Q: The target is a bacterial nuclear transport factor 2 family protein: MGTQVDDEAQILRLDNEWNEAYRGHDRAPLAHILAEDFTGWTALNEPISKALLMINPSGHEVVKSVTFSEQLVRVFGDTGISRGRLRLGLEDGRIVIDQRFLRVWARRDGVWRAVSVAVTPVVA

The starting minibinder is: MLEVKARNEGDRVIFTFPEKVVYAKPEDGELKMYEAPKDNTEEKHFKPLKDPEYLAVVFAYFMG

This is the structural model for those sequences.
């Protein structure tokens, strides 16, 4: 039996685990975070699947920082959202990627999983 | 600075930049990044993508 506060805490925990998968360069946890029918939109207006998100890109060592901010979680019954901001920095300190994202969550059979994401670049 | 378009072809994702094309394809449990000149996109012209700015743009496609 979940309450509004308990559901928000569950999504927050999964949202943080997702962010840590990116920061730690190990995407195995996405297997339980993402729904099997997950589909999202990239900042380049292309769809992206669970399978593609779960594969670690090679060359990750060139990215020296992966930072997340602006986190917000809201629950609406069996649907929830989370949003945030992602910045990627190089060794020289330049931030070369700055984007915001919205993640959509669904509770099915008592389990929260992400069903979609949309990404938009932050323009200065 | 770089305009880019992406197209998912199922077995690879193609990123088209003004002066080069980047291919992201699954190999050995990773998503490997290669580049080729726009006028010589045959596989024999692929070389590993190493430029950090191009890599970061490609990484962002796989992060959200």
């Amino acid at each position: 039996m979940g309450t509004q506060v308990d559901d928000e805490a569950q999504i927050l925990r999964l949202d943080n685990e997702w962010n840590e998968a990116y920061r730690g360069h190990d995407r195995a946890p996405l297997a339980h975070i993402l729904a099997e029918d997950f589909t999202g939109w990239t900042a380049l207006n292309e769809p992206i699947s669970k399978a593609l998100l779960m594969i670690n890109p090679s060359g990750h060592e060139v990215v020296k920082s992966v930072t997340f901010s602006e986190q917000l979680v809201r629950v609406f019954g069996d649907t929830g959202i989370s949003r945030g901001r992602l910045r990627l920095g190089l060794e020289d300190g330049r931030i070369v990627i700055d984007q915001r994202f919205l993640r959509v969550w669904a509770r099915r059979d008592g389990v929260w999983r992400a069903v979609s994401v949309a990404v938009t670049p932050v323009v200065a | 600075m770089l305009e880019v378009k992406a197209r998912n072809e199922g077995d690879r994702v193609i990123f088209t930049f003004p002066e080069k094309v980047v291919y992201a394809k699954p190999e050995d449990g990773e998503l490997k990044m290669y580049e080729a000149p726009k006028d010589n996109t045959e596989e024999k012209h692929f070389k590993p993508l190493k430029d950090p700015e191009y890599l970061a743009v490609v990484f962002a496609y796989f992060m959200g």

A: All the structures and effects discussed here are computed, not measured, and come from assessing the interface in predicted complexes.

Q: What does the binder mutation Y61H do?

A: It is predicted to stabilize the complex, so this variant becomes the incumbent, the design that further mutations build on. Tyrosine at this helix position rests against target T42, L44 and E46. Histidine keeps those contacts and adds a hydrogen bond to T42, so its smaller, polar ring probably suits the threonine hydroxyl better.

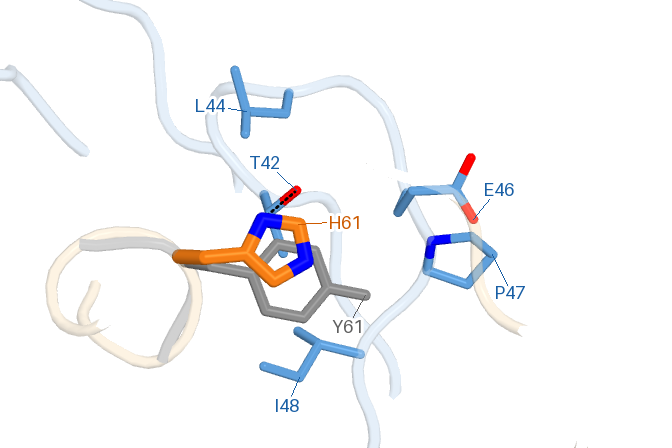
Y61H beside target T42, L44 and E46, with the old side chain gray, the new one orange and target residues blue. Here and below, any dashes link polar atoms that lie close in one sampled model; the text counts only contacts that most of the models share.

Q: What about E9D, in the first strand?

A: Predicted stability is essentially unchanged, and the incumbent stays. Neither acidic side chain makes lasting contact with the target, which probably explains why shortening it matters so little.

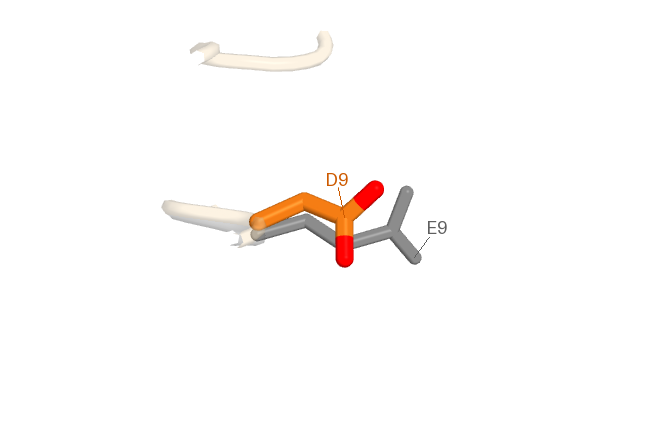
E9D, with no target residue near enough to show.

Q: And L31I together with G64P?

A: The pair is predicted to stabilize the complex greatly, and both are carried forward. In the fourth strand, I31 preserves leucine's backbone hydrogen bonds to target N56 and S58 while nestling against target L52, I55 and P57. At the binder's C-terminus, proline keeps glycine's hydrogen bond to target Y22, gives up one to R103 and reaches L53 and V117. Extra nonpolar contact is a plausible cause, though either mutation could be responsible.

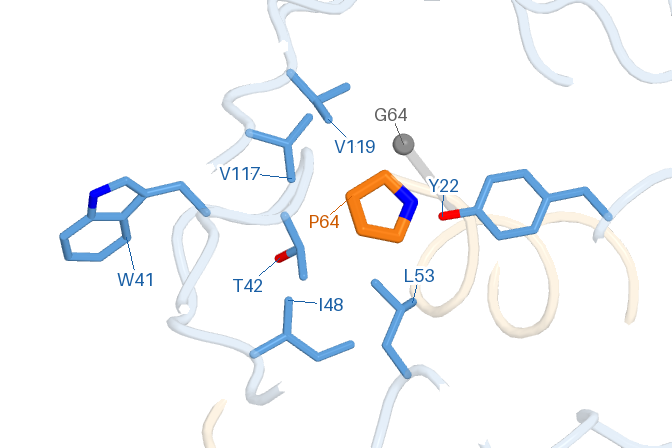
G64P among target Y22, W41, L53 and V117.

Q: How does M63W fare, in the binder's tail?

A: It is predicted to destabilize the complex, so methionine stays. Tryptophan still meets target Y22, L86 and L88 and extends to V66 and F68, but the backbone hydrogen bond to target Q99 disappears. The bulky ring may fit only by displacing the tail.

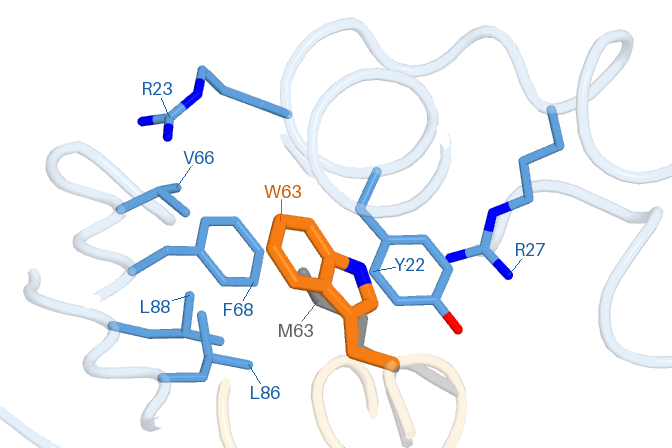
M63W near target Y22, V66, F68, L86 and L88.

Q: Suppose V13F, F15L and P64V come together?

A: Strong destabilization is predicted, and none is kept. In the second strand, F13 gains contact with target E46 and L52, but L15 only grazes target L44, where phenylalanine sits firmly. V64 adds target T42 and V119 and regains the bond to R103, while binder N8 loses a hydrogen bond to target E46. The strand's losses may outweigh the gains, but no single mutation can be blamed.

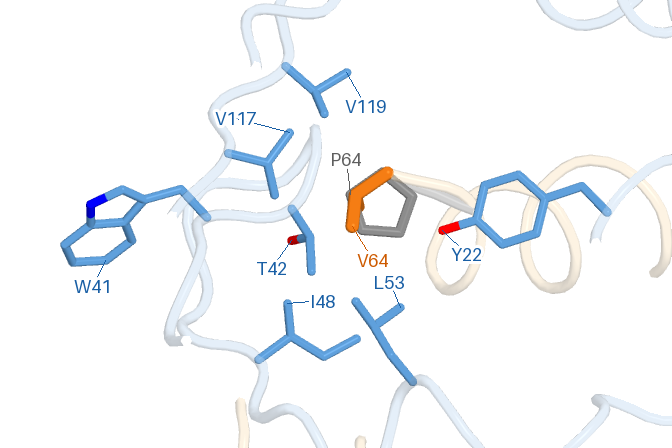
P64V among target Y22, T42, L53, V117 and V119.

Q: What happens with I31M and F59E?

A: This variant is predicted to destabilize the complex and is set aside. M31 has the same partners as isoleucine. In the helix, E59 retains target P57 and H60 but loses the ring's contacts with H25, G59 and V63. That suggests a cost to replacing a broad nonpolar surface with a charge.

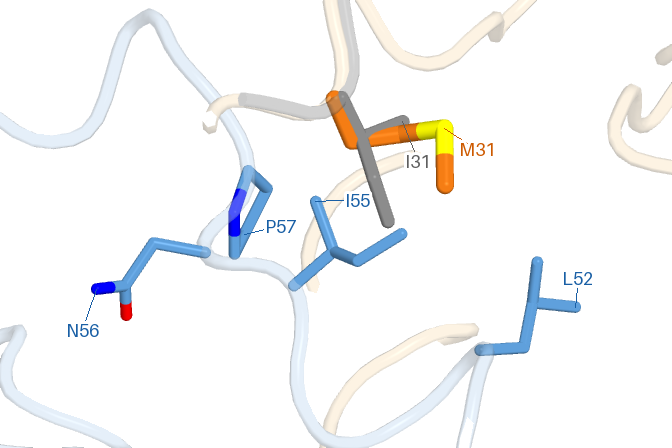
I31M beside target L52, I55, N56 and P57.

Q: And R7P by itself?

A: It is predicted to destabilize the complex severely, so arginine remains. Either residue only brushes target E46, but neighboring binder N8 loses its packing and a hydrogen bond with that glutamate. Proline restricts the backbone and lacks an amide hydrogen, so it probably distorts the first strand.

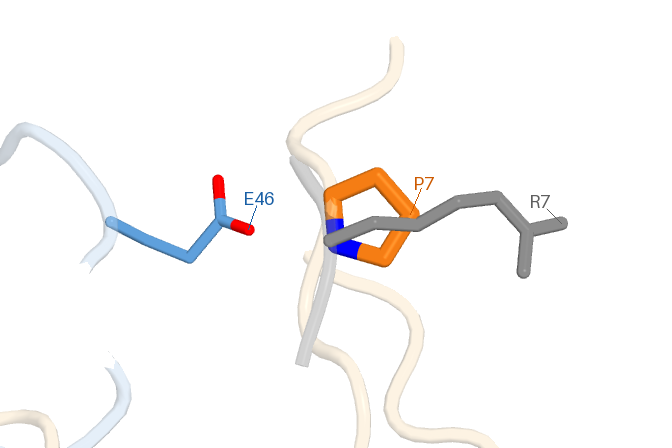
R7P near target E46.

Q: What of R7F, F15A and F59D?

A: Together they are predicted to destabilize the complex, leaving the incumbent in place. F7 is as peripheral as arginine, and A15 no longer reaches target L44, which binder V4 also leaves. D59 hydrogen-bonds to the backbone of target G59 but gives up H25, H60 and V63. Lost packing at both sites may be the reason.

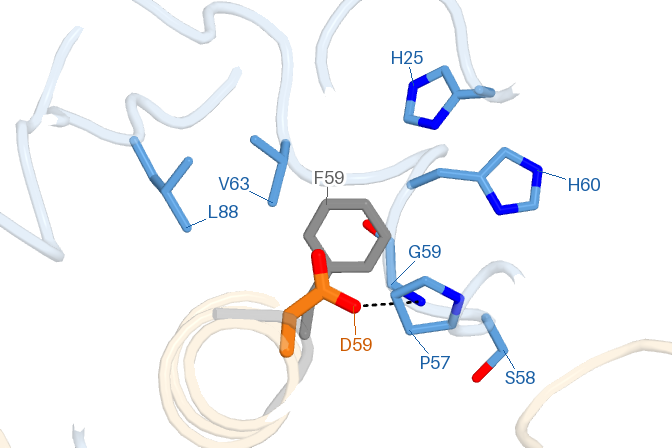
F59D near target H25, P57, G59, H60 and V63.

Q: How about A6K with F15L?

A: A large destabilization is predicted, and both are dropped. The two strand positions still touch target L44, and lysine also reaches E46. Elsewhere, binder P26 and I31 lose target L52. These modest changes do not readily explain so large an effect.

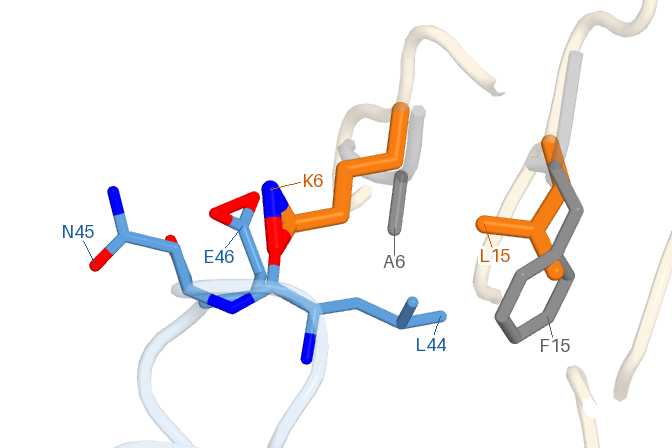
A6K and F15L beside target L44, N45 and E46.

Q: What does A60L do in the helix?

A: Leucine is predicted to destabilize the complex, so alanine stays. It keeps alanine's contact with target I97 and adds A43 and L44, but binder H61 loses target L44 and binder M63 loses target L86. The larger side chain seems to crowd its neighbors out of position.

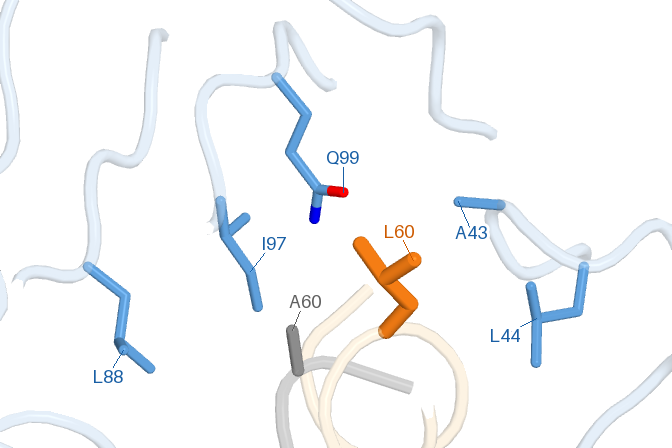
A60L among target A43, L44 and I97.

Q: And the combination of R7A, F15Y and L55K?

A: It is predicted to destabilize the complex and is not adopted. A7 remains marginal, Y15 still lies against target L44, and K55 in the helix keeps target V62 while forming a salt bridge with E61. However, binder P26 and I31 part from target L52, and binder M33 from target P57. The new charge pair may not repay that lost packing.

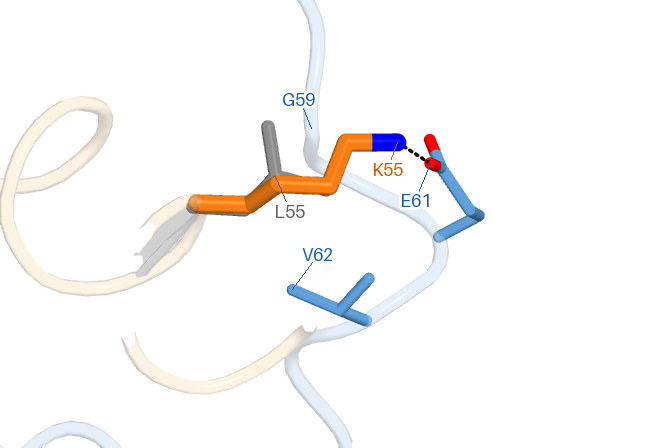
L55K beside target G59, E61 and V62.

Q: What comes of M33F, A56V and F59I?

A: These are predicted to stabilize the complex, and the variant becomes the incumbent. Alanine at helix position 56 only skims a nonpolar patch, whereas valine settles against target V63, L88, L90 and V96. I59 keeps target P57 and V63 while shedding the ring's other contacts, and F33 in the fourth strand meets P57 as methionine does. Filling the patch is a likely benefit, though no variant isolates it.

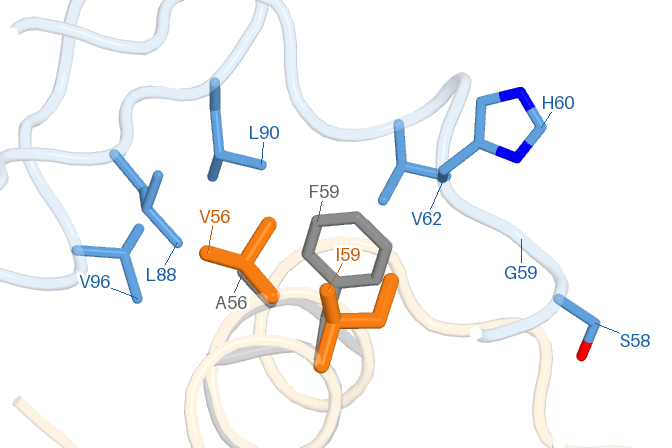
F59I and A56V near target H60, V62, L88, L90 and V96.

Q: How do E30G, L55F and M63R compare with that?

A: They are predicted to destabilize the complex sharply, and the incumbent holds. G30 in the fourth strand loses target S58, while F55 keeps target V62 and adds G59. R63 stays by target Y22 but abandons L86 and L88 and lies close to R27. Repulsion between the arginines and lost nonpolar contact probably contribute.

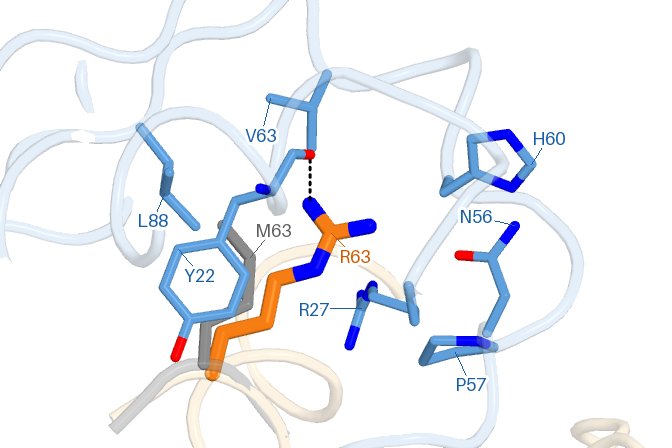
M63R near target Y22, R27 and L88.

Q: What about I59Y with M63A?

A: The prediction is a heavily destabilized complex, so neither is retained. Y59 adds target V96 to isoleucine's partners. A63 touches target Y22 and I97 and keeps its bond to Q99, but loses L86 and L88. The whole binder shifts, perhaps because methionine no longer anchors the tail.

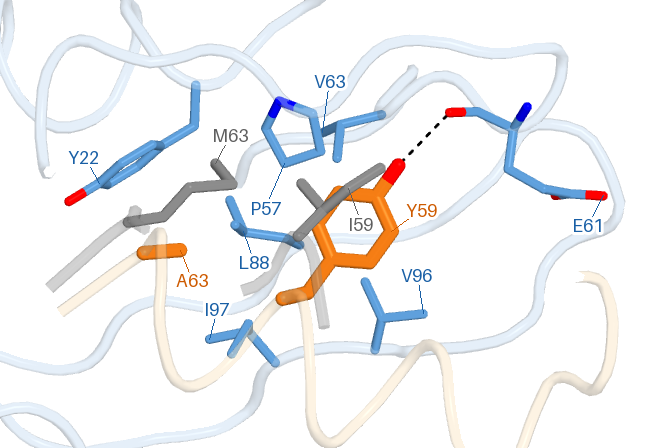
M63A and I59Y among target Y22, P57, V63, V96 and I97.

Q: And L55Y with I59M?

A: This pair is predicted to destabilize the complex greatly and is discarded. Y55 leaves target V62 for E61 and a hydrogen bond to the S58 backbone. M59 loses target P57 and V63 without finding another lasting partner, and the salt bridge from binder E53 to target R94 breaks. The helix appears less well seated.

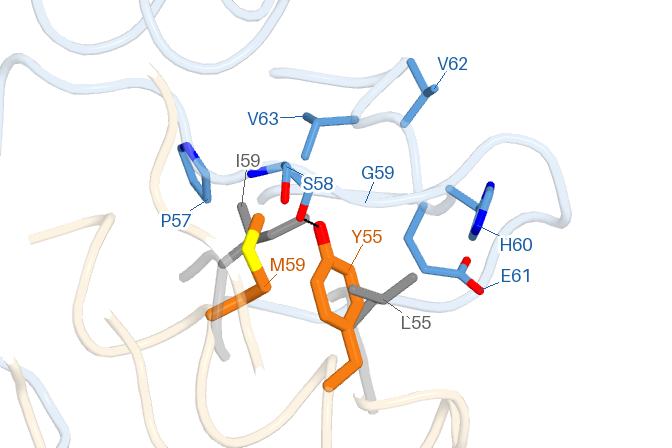
I59M and L55Y along target P57, S58, E61, V62 and V63.

Q: What does M63L do?

A: It is predicted to destabilize the complex, and methionine is kept. Leucine contacts target Y22 and L88 but loses L86 and the backbone bond to Q99. Being nonpolar seems insufficient here, and methionine's long, unbranched shape probably matters too.

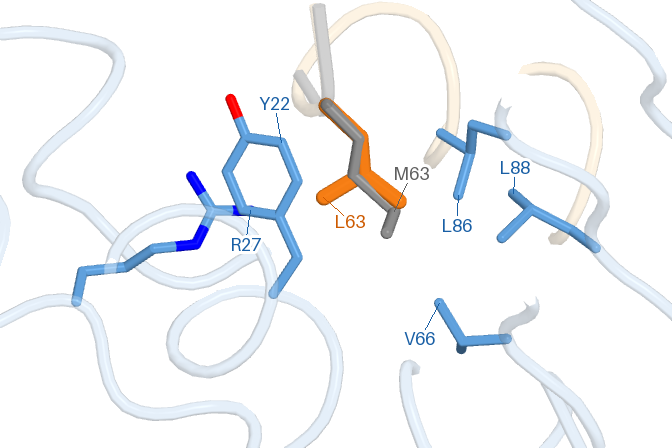
M63L near target Y22, L86 and L88.

Q: And H61R with F62I, at the end of the helix?

A: They are predicted to destabilize the complex drastically, and neither is kept. In the incumbent, H61 hydrogen-bonds to target T42, while F62 leans on target L52 and bonds through its backbone to R27. The variant cannot be placed reliably on the target, so its contacts offer no explanation.

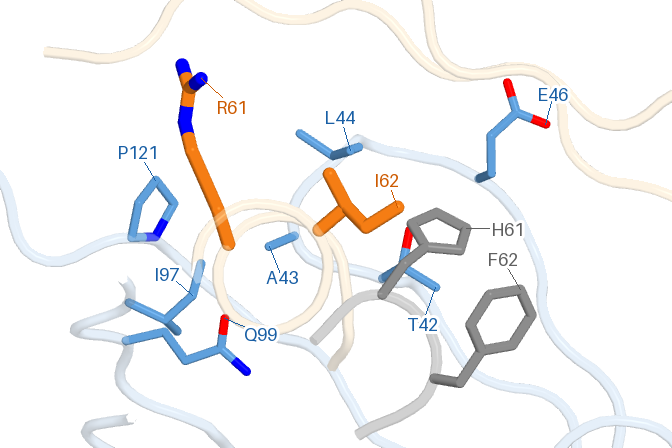
F62I and H61R, overlaid on the incumbent's pose, near target T42, L44 and E46.

Q: Which design comes out best overall?

A: The one carrying L31I, M33F, A56V, F59I, Y61H and G64P, which together are predicted to stabilize the complex greatly relative to the start: MLEVKARNEGDRVIFTFPEKVVYAKPEDGEIKFYEAPKDNTEEKHFKPLKDPEYLVVVIAHFMP

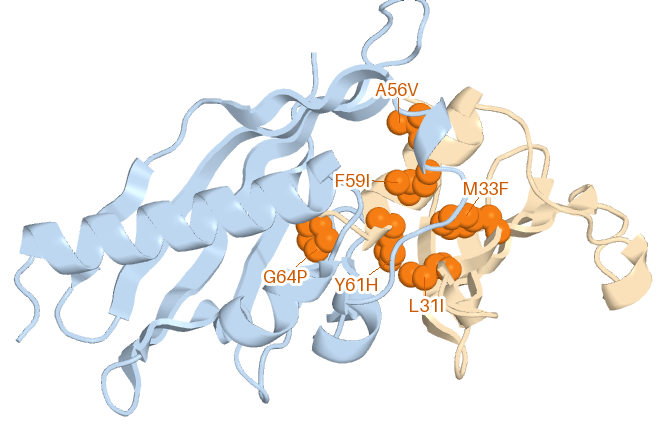
The final complex, with the target pale blue, the binder pale orange and side chains that differ from the start as orange spheres.

Q: So what does this target want from a binder?

A: The predictions favor nonpolar side chains of well-matched size, supported by hydrogen bonds. Single mutations give the clearest evidence: histidine at binder position 61 to bond with target T42, a small alanine at 60, and methionine at 63 against target Y22, L86 and L88.

Combined mutations support I31, F33 and I59 around target P57, V56 on the patch around target L90 and V96, and P64 against target L53 and V117. The favored designs also keep binder F15 on target L44, binder N8 bonded to target E46, and binder L55 on target V62.

The predictions argue against proline at binder position 7, extra bulk at 60 and replacing methionine at 63, and more tentatively against acidic residues at 59 or smaller ones at 15. A new salt bridge or a larger side chain should be weighed against the contacts it costs elsewhere.